Refining a nanobody against a UspA domain-containing protein

The target is a UspA domain-containing protein from Liquorilactobacillus nagelii. The nanobody's site runs along one helix and extends onto a neighbouring loop and strand.

Target sequence: MTQPYQRILFATDQSENNITALERTAEYANKNNIQLDILYVLDPAIAGFGNTQIELSSESLYHLEEKSIGQLEIIKRRLIISGSSIYQVHVHLRIGDPRIIVAQEFPTEYQNDLIVLSSSRKNHLQRFFTGSVSSYVIKNAQADVVVMH

Starting nanobody: DVQLVESGGGLVQPGGSLRLSCAYSGSTDKFFSLDWYRQAPGKERELVAGILRDFLIDADSTNYADSVKGRFTISRDSAKNTVYLQMNSLKPEDTAVYYCNAKKRPGRDTEDYWGQGTQVTVSS

A model of the two together, with the target as the first chain:
């Protein structure tokens, strides 16, 4: 790649391990005057009760949406306190399949030319970015993809 | 339509105190954050203090920039639709235009609303 990036997409699972990678990405974006979109994808199939995939009611989904965007705003505040520009850092919530949204739908809408994923090696139930999401994004995104460790 | 009006700025000596007020009106019942920012000449606007709804504990949380912790206190009077910034032990470095910011209920993207600002000058 010989062209500077203009707009980075960071797909987050909102875990603490993701925060370190996000902070590094935000620092890079700030130093280079790059727009940063921080995206959390709420997958209703994974948010179902127990091991059963249950479609959430409209009311339950609404509350989960509010919680999710509130947590994203906390992340944005952390970045702003650390020196990021309020005009360059944006947070987003989407509902649906993270593979399709991160690889195709969101970057088409926002024209992101770099997608950053964070790989977690910890064995936690919060492994939102499974190998299948990362593999799908690498195979199917038109933007450049970076996986941070 | 949301409106924010700041007041309480002025000239104060180092070590002094000021209390800023931000009166908010309009469709205000769905704010999830109310914040104070400041912008010094030649610098970017920066977060000073904020109140954010924490949905995990069903309560509001407060946040402060490191440069003002222990000196500034943010508070809210919901009955008066006003957020306050109590500024104690003021330093020349606190000289800036102070802005009130509100964010309404999150959807896909955040909606930001800004006041016109109030000048704070800390000088001998």
């Amino acid at each position: 790649m010989t062209q500077p990036y203009q707009r980075i997409l960071f797909a987050t699972d909102q875990s603490e391990n993701n925060i370190t990678a996000l902070e590094r990405t935000a620092e890079y974006a700030n130093k280079n005057n790059i727009q940063l979109d921080i995206l959390y994808v709420l997958d209703p199939a994974i948010a179902g009760f127990g091991n059963t995939q249950i479609e959430l009611s409209s009311e339950s989904l609404y509350h989960l949406e509010e919680k999710s965007i509130g947590q994203l705003e906390i992340i944005k505040r952390r970045l702003i306190i650390s020196g990021s520009s309020i005009y360059q850092v944006h947070v987003h919530l989407r509902i649906g399949d993270p593979r399709i949204i991160v690889a195709q739908e969101f970057p088409t809408e926002y024209q992101n030319d770099l997608i950053v994923l964070s790989s977690s090696r910890k064995n936690h139930l919060q492994r939102f970015f499974t190998g299948s999401v990362s593999s799908y994004v690498i195979k199917n995104a038109q933007a450049d993809v970076v996986v941070m460790h | 339509d949301v409106q924010l009006v700041e007041s309480g700025g002025g000239l104060v000596q180092p070590g002094g105190s000021l209390r800023l007020s931000c009166a908010y009106s309009g469709s205000t019942d769905k704010f999830f954050s109310l914040d104070w920012y400041r912008q010094a000449p030649g610098k970017e606007r920066e977060l000073v203090a904020g109140i954010l709804r924490d949905f995990l504990i069903d309560a509001d949380s407060t946040n402060y920039a490191d440069s003002v912790k222990g000196r500034f206190t943010i508070s809210r009077d919901s009955a008066k639709n006003t957020v306050y910034l109590q500024m104690n032990s003021l330093k020349p470095e606190d000289t800036a235009v102070y802005y009130c910011n509100a964010k309404k209920r999150p959807g896909r993207d955040t909606e930001d609303y800004w006041g016109q600002g109030t000048q704070v000058t800390v000088s001998s």

All structures and binding changes described here are computational predictions, not experimental observations. Numbering is sequential along each chain and follows no antibody scheme.

At the start, CDR1 residue Phe32 rests against target Glu73, and Asp35 forms a salt bridge with target Arg77. CDR2 lies along the helix, CDR3 reaches both helix and strand, and framework residues cover target Ile81 and Ile86. Each variant is built on and compared with the baseline, the best design so far. Replacements are always in the nanobody.

1. Phe55→Asp and Leu56→Trp in CDR2, with Lys103→Tyr in CDR3, underperform in silico. In the baseline, Phe55 lies against target Glu66 and Gly70, Leu56 against target Lys67, and Lys103 against target Glu73. The variant cannot be placed reliably, so its contacts are unknown. An aspartate near Glu66 might be repelled, but no single replacement can be blamed. The starting design remains the baseline.

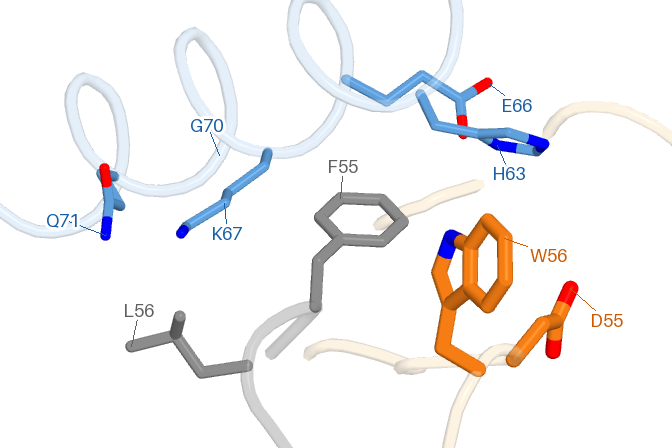
Leu56→Trp and Phe55→Asp are overlaid on the earlier pose, with old side chains in gray, new ones in orange, and target His63, Glu66, Lys67, Gly70 and Gln71 in blue. Dashes in these pictures mark polar contacts in a single prediction; the description keeps to bonds found in a majority of the models.

2. Leu52→Ile in CDR2 is predicted to stabilize the complex. Both side chains sit against target Ile74 and Arg77, but the surroundings adjust. Nanobody Asp54 gains a hydrogen bond to target Gln71 and contact with Ile74, and framework Leu47 reaches Arg77. Meanwhile, nanobody Leu56, Arg105 and Trp114 lose their respective contacts with target Lys67, Glu66 and Ile86. Isoleucine branches closer to the backbone than leucine, which may seat the loop better against the helix. This variant becomes the baseline.

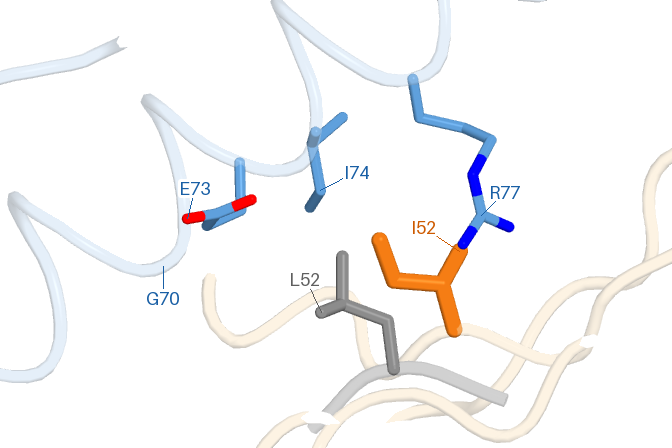
Leu52→Ile is shown with target Gly70, Glu73, Ile74 and Arg77.

3. Phe32→Leu in CDR1, with Arg53→Lys and Leu56→Gly in CDR2, leaves predicted binding about the same. Leu32 only grazes the helix where Phe32 pressed against target Glu73, and position 53 stays marginal. Gly56 gives up the leucine's contact with target Gln71, and Asp54 loses its hydrogen bond there. Gains elsewhere, including a salt bridge from Arg105 to target Glu65, may compensate. None of the three is kept.

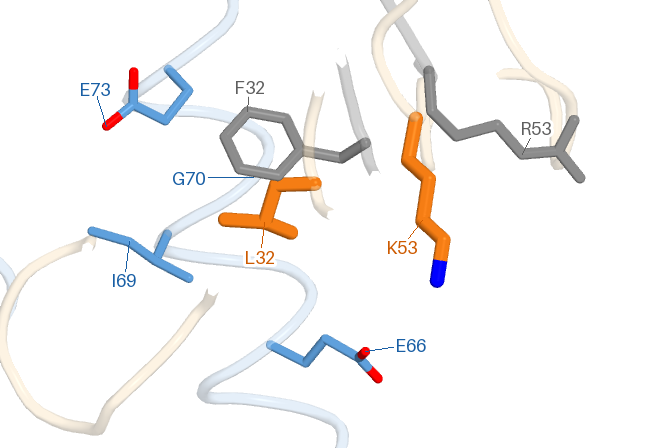
Phe32→Leu and Arg53→Lys appear beside target Glu66, Ile69, Gly70 and Glu73.

4. Leu56→Asn in CDR2 is expected neither to help nor to hurt. The asparagine keeps the contact with target Gln71 and adds a hydrogen bond through its amide, but nanobody Asp54 loses its own bond to that residue. Trading one hydrogen bond for another plausibly brings little net gain, and the baseline stands.

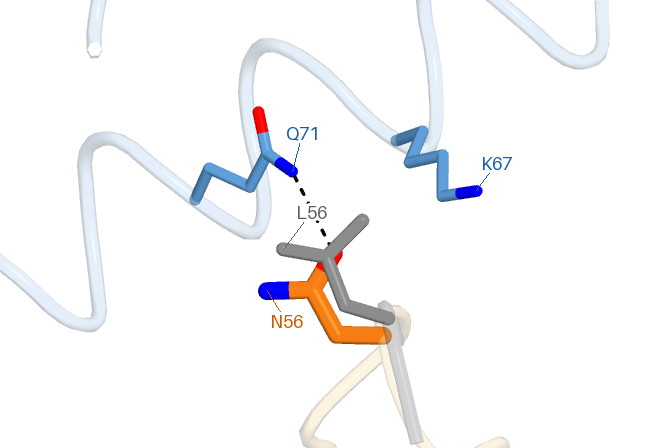
Leu56→Asn is shown with target Lys67 and Gln71.

5. Ser33→Asp in CDR1 is predicted to destabilize the complex severely. The serine only brushes target Arg77, and the variant has no dependable binding geometry. An acid beside an arginine can look attractive, but nanobody Asp35 already pairs with Arg77. A second carboxylate may crowd that pair or be costly to strip of water. Ser33 stays.

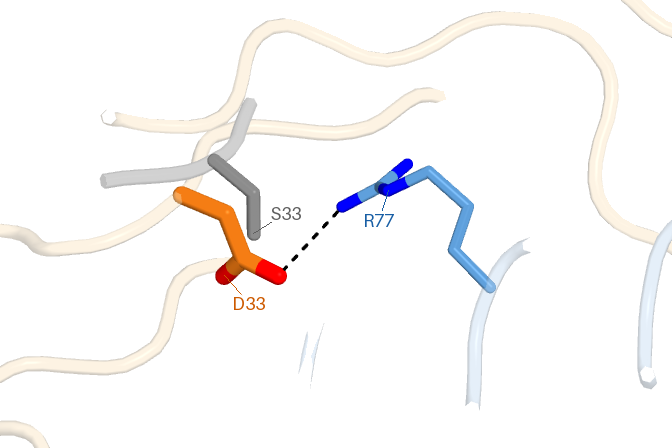
Ser33→Asp is shown next to target Arg77.

6. With Phe32→Thr in CDR1 and Ile52→Phe and Asp54→Arg in CDR2, the nanobody underperforms by a wide margin in silico. The original residues cover target Gln71, Glu73, Ile74 and Arg77, and no trustworthy pose emerges once they are replaced. A ring at 52 may be too bulky, although the smaller residue at 32 or the reversed charge at 54 could matter as much. The baseline is unchanged.

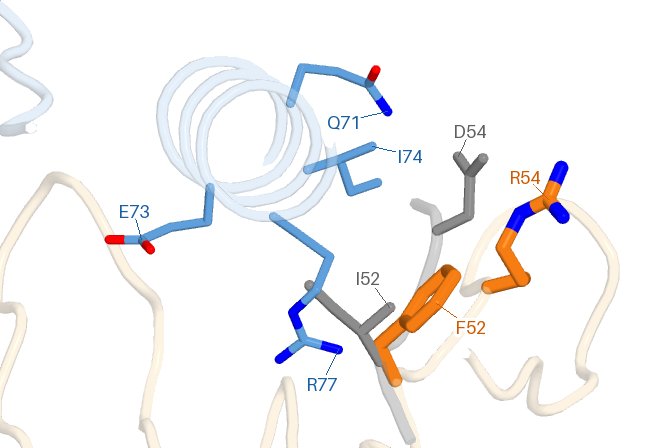
Ile52→Phe and Asp54→Arg are overlaid on the earlier pose, near target Gln71, Glu73, Ile74 and Arg77.

7. Phe32→Tyr, Ile52→Tyr and Arg108→Tyr, one in each CDR, are together expected to hurt. The nanobody shifts on the target. Tyr32 makes no lasting contact, Tyr52 keeps target Arg77 but loses Ile74, and Tyr108 skims target Leu93 where the arginine lay against Glu65. Nanobody Asp54 also loses its hold, and new contacts from Pro106 and Trp114 apparently fail to compensate. This again suggests, without proving, that a ring fits poorly at 52. The variant is set aside.

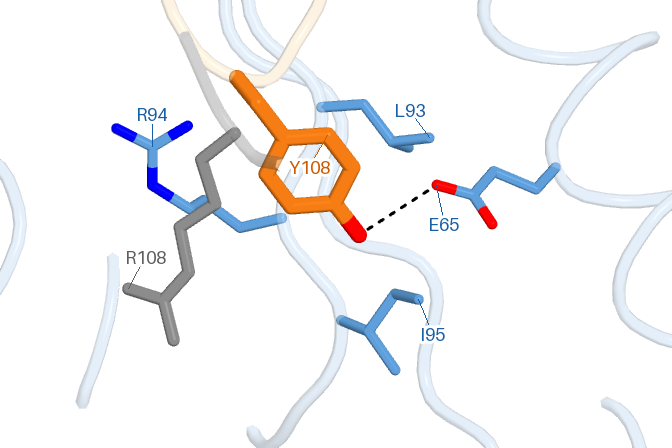
Arg108→Tyr is shown with the old binder overlaid on the new pose, near target Glu65, Leu93, Arg94 and Ile95.

8. Leu56→Asn in CDR2, joined by Asp109→Arg and Thr110→Ser in CDR3, strongly outperforms the baseline in silico. Asn56 again takes over the hydrogen bond to target Gln71 from Asp54. Position 109 has no stable contact before or after, and Ser110 lacks the threonine's hydrogen bond to target Glu73. Nearby, Phe32 gains contact with target Gly70, and Pro106 settles onto target Ile69 and Gly70 as Arg105 leaves Ile69. Since Asn56 alone was neutral, the gain seems to need one or both CDR3 replacements, though their own contacts do not explain it. Altered loop shape or a more positive charge near the helix's glutamates may contribute. All three enter the baseline.

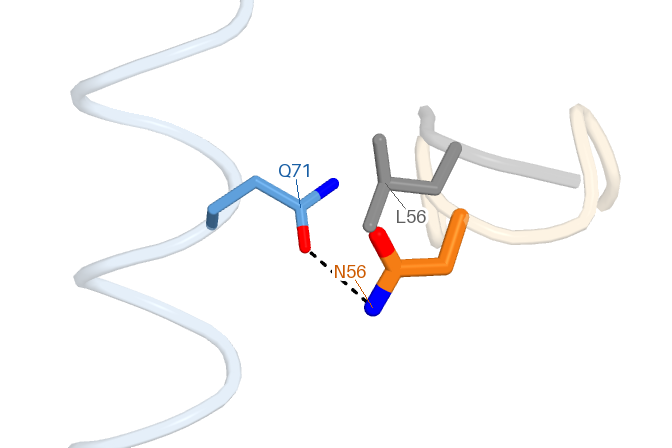
Leu56→Asn is shown beside target Gln71.

9. Lys30→Gly in CDR1, Phe55→Tyr in CDR2 and Pro106→Gly in CDR3 are predicted to stabilize the complex. Tyr55 retains the ring's contacts with target Lys67 and Gly70 and extends to Glu66. Glycine leaves an open patch on a helix, which can suit a flat ring. Position 30 stays off the interface, while Gly106 gives up the proline's packing. Elsewhere, Ser33 gains a hydrogen bond to target Arg77, Asn56 gains one to target Lys67, and Lys103 meets target Glu73. The glycines may let the loops resettle, but the credit cannot be divided. All three are carried forward.

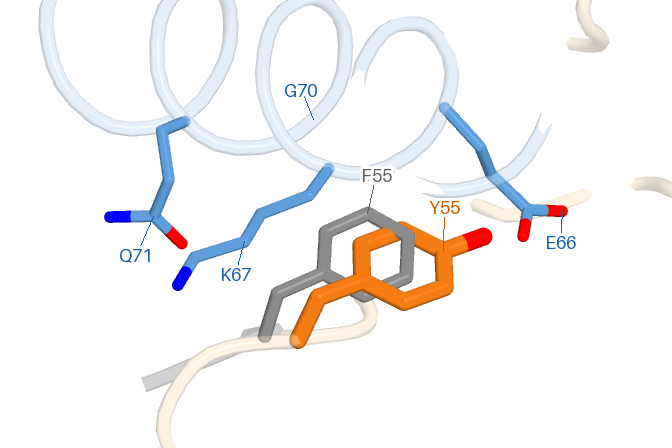
Phe55→Tyr is shown with target Glu66, Lys67, Gly70 and Gln71.

10. Ser33→Arg, Tyr55→Phe and Ser110→Thr, spread across the three CDRs, are expected to hurt greatly. In the current baseline, Ser33 hydrogen-bonds to target Arg77, Tyr55 covers the patch around target Gly70, and Ser110 now bonds to target Glu73. The variant's placement is too uncertain to read. Phe55 and Thr110 both occurred in earlier baselines, so suspicion falls on Arg33, which would put bulk and like charge beside Arg77. The baseline holds.

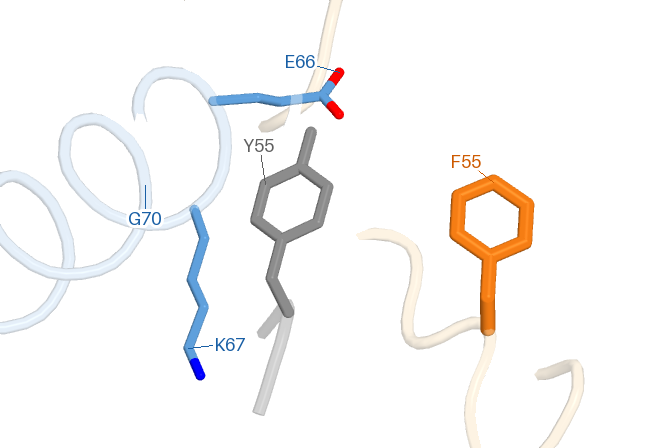
Tyr55→Phe is overlaid on the earlier pose, beside target Glu66, Lys67 and Gly70.

11. Ser33→Ala in CDR1, with Arg105→Phe and Arg108→Leu in CDR3, roughly matches the baseline in silico. Ala33 loses the hydrogen bond to target Arg77, and both arginines' salt bridges to target Glu65 disappear. Instead, Phe105 lies against target Glu66 and Ile69, and Leu108 against target Glu65, Leu93 and Ile95. Nonpolar packing may offset the lost polar bonds. The replacements are not adopted.

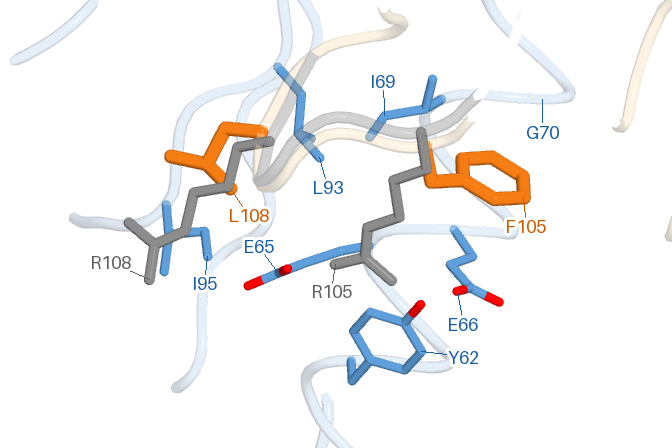
Arg105→Phe and Arg108→Leu appear among target Tyr62, Glu65, Glu66, Ile69, Leu93 and Ile95.

12. Ile51→Leu and Tyr55→Asn in CDR2, with Arg109→Tyr in CDR3, are predicted to destabilize the complex sharply. In the baseline, Ile51 only grazes target Arg77 and Arg109 only grazes target Ile69, whereas Tyr55 spans target Glu66, Lys67 and Gly70. Losing that ring is a plausible cause, but with three changes and no reliable pose it remains a guess. The variant is dropped.

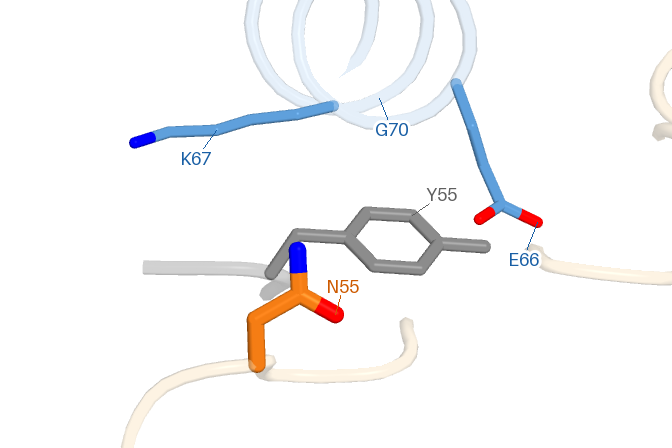
Tyr55→Asn is overlaid on the earlier pose, near target Glu66, Lys67 and Gly70.

13. Ser33→Ala, Tyr55→Phe and Arg108→Leu, one per CDR, make little difference to computed binding. Phe55 touches the same target residues as the tyrosine, suggesting that the ring matters more than its hydroxyl. Ala33 again only brushes target Arg77, and Leu108 contacts target Glu65 and Ile95 without a salt bridge. Tolerance of Phe55 here adds to the case against Arg33 in variant 10. The baseline is retained.

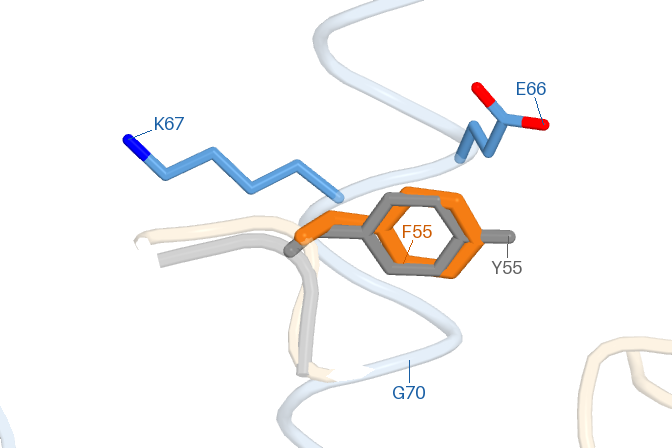
Tyr55→Phe is shown with target Glu66, Lys67 and Gly70.

14. Phe31→Ile and Ser33→Ala in CDR1, with Arg105→Phe in CDR3, are expected to be about neutral. Neither residue at 31 engages the target steadily, and Ala33 forgoes the bond to target Arg77. Phe105 keeps target Ile69 and exchanges Tyr62 and Glu65 for Glu66, while nanobody Asn56 loses its contacts with target Lys67 and Gln71. The contacts do not show why these losses cost so little. Nothing is carried forward.

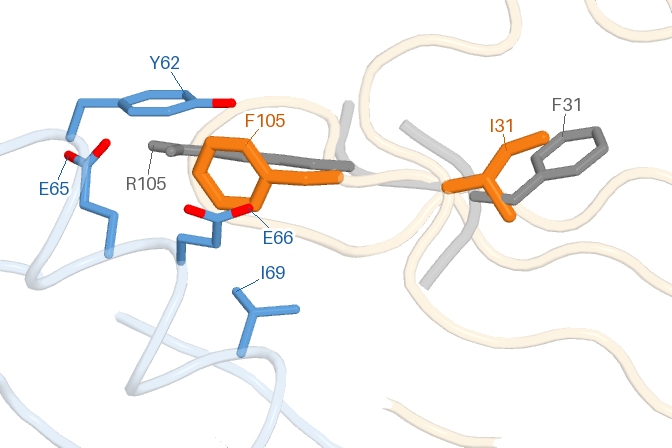
Arg105→Phe and Phe31→Ile are shown with target Tyr62, Glu65, Glu66 and Ile69.

15. Ile52→Arg in CDR2, with Arg105→Asn and Arg108→Leu in CDR3, underperforms heavily in silico. Baseline Ile52 nestles among target Glu73, Ile74 and Arg77, and both arginines pair with target Glu65. No convincing pose is found for the variant. Leu108 was tolerated in other combinations, so likelier causes are a long, positive side chain beside Arg77, reduced packing at 105, or both. The baseline stays.

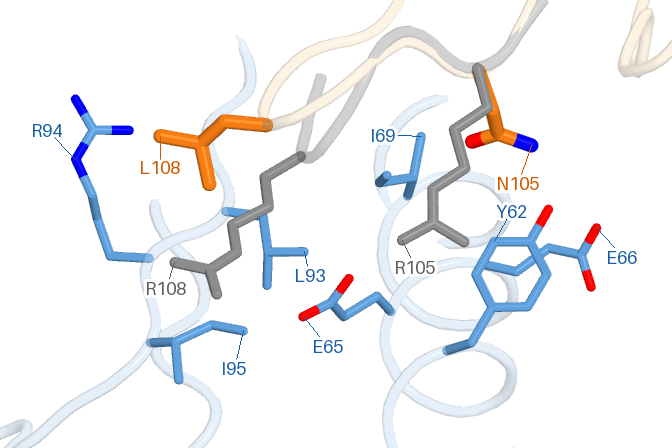
Arg105→Asn and Arg108→Leu are overlaid on the earlier pose, near target Tyr62, Glu65, Glu66, Ile69, Leu93, Arg94 and Ile95.

The best design overall is variant 9, which is predicted to bind far better than the start. It carries Lys30→Gly, Leu52→Ile, Phe55→Tyr, Leu56→Asn, Pro106→Gly, Asp109→Arg and Thr110→Ser.

Final nanobody: DVQLVESGGGLVQPGGSLRLSCAYSGSTDGFFSLDWYRQAPGKERELVAGIIRDYNIDADSTNYADSVKGRFTISRDSAKNTVYLQMNSLKPEDTAVYYCNAKKRGGRRSEDYWGQGTQVTVSS

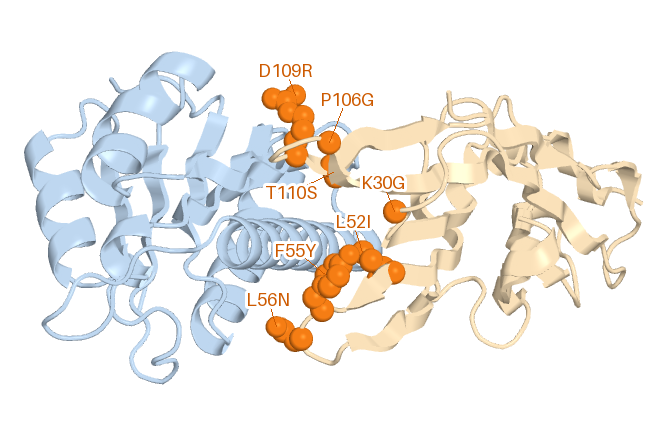
The whole final complex is shown with the target in pale blue, the nanobody in pale orange, and side chains that differ from the start as orange spheres.

The predictions favor a binder that fits closely along the target helix. Isoleucine at 52, against target Ile74 and Arg77, is the only gain traced to a single replacement. An aromatic ring at 55, tyrosine or phenylalanine, suits the patch around target Gly70. Position 33 appears to need a small, uncharged residue, serine or alanine, beside the salt bridge between Asp35 and target Arg77. Framework Tyr37, Arg45, Leu47 and Asn63, which were never varied, cover target Ile81 and Ile86.

The predictions also favor Asn56, Arg109 and Ser110 as a set. Positions 105 and 108 are more permissive, accepting either arginines that pair with target Glu65 or, respectively, phenylalanine and leucine. The clearest thing to avoid is aspartate at 33. Arginine at 33, aromatic residues or arginine at 52, and small polar residues at 55 also look unfavorable, though each was seen only alongside other replacements.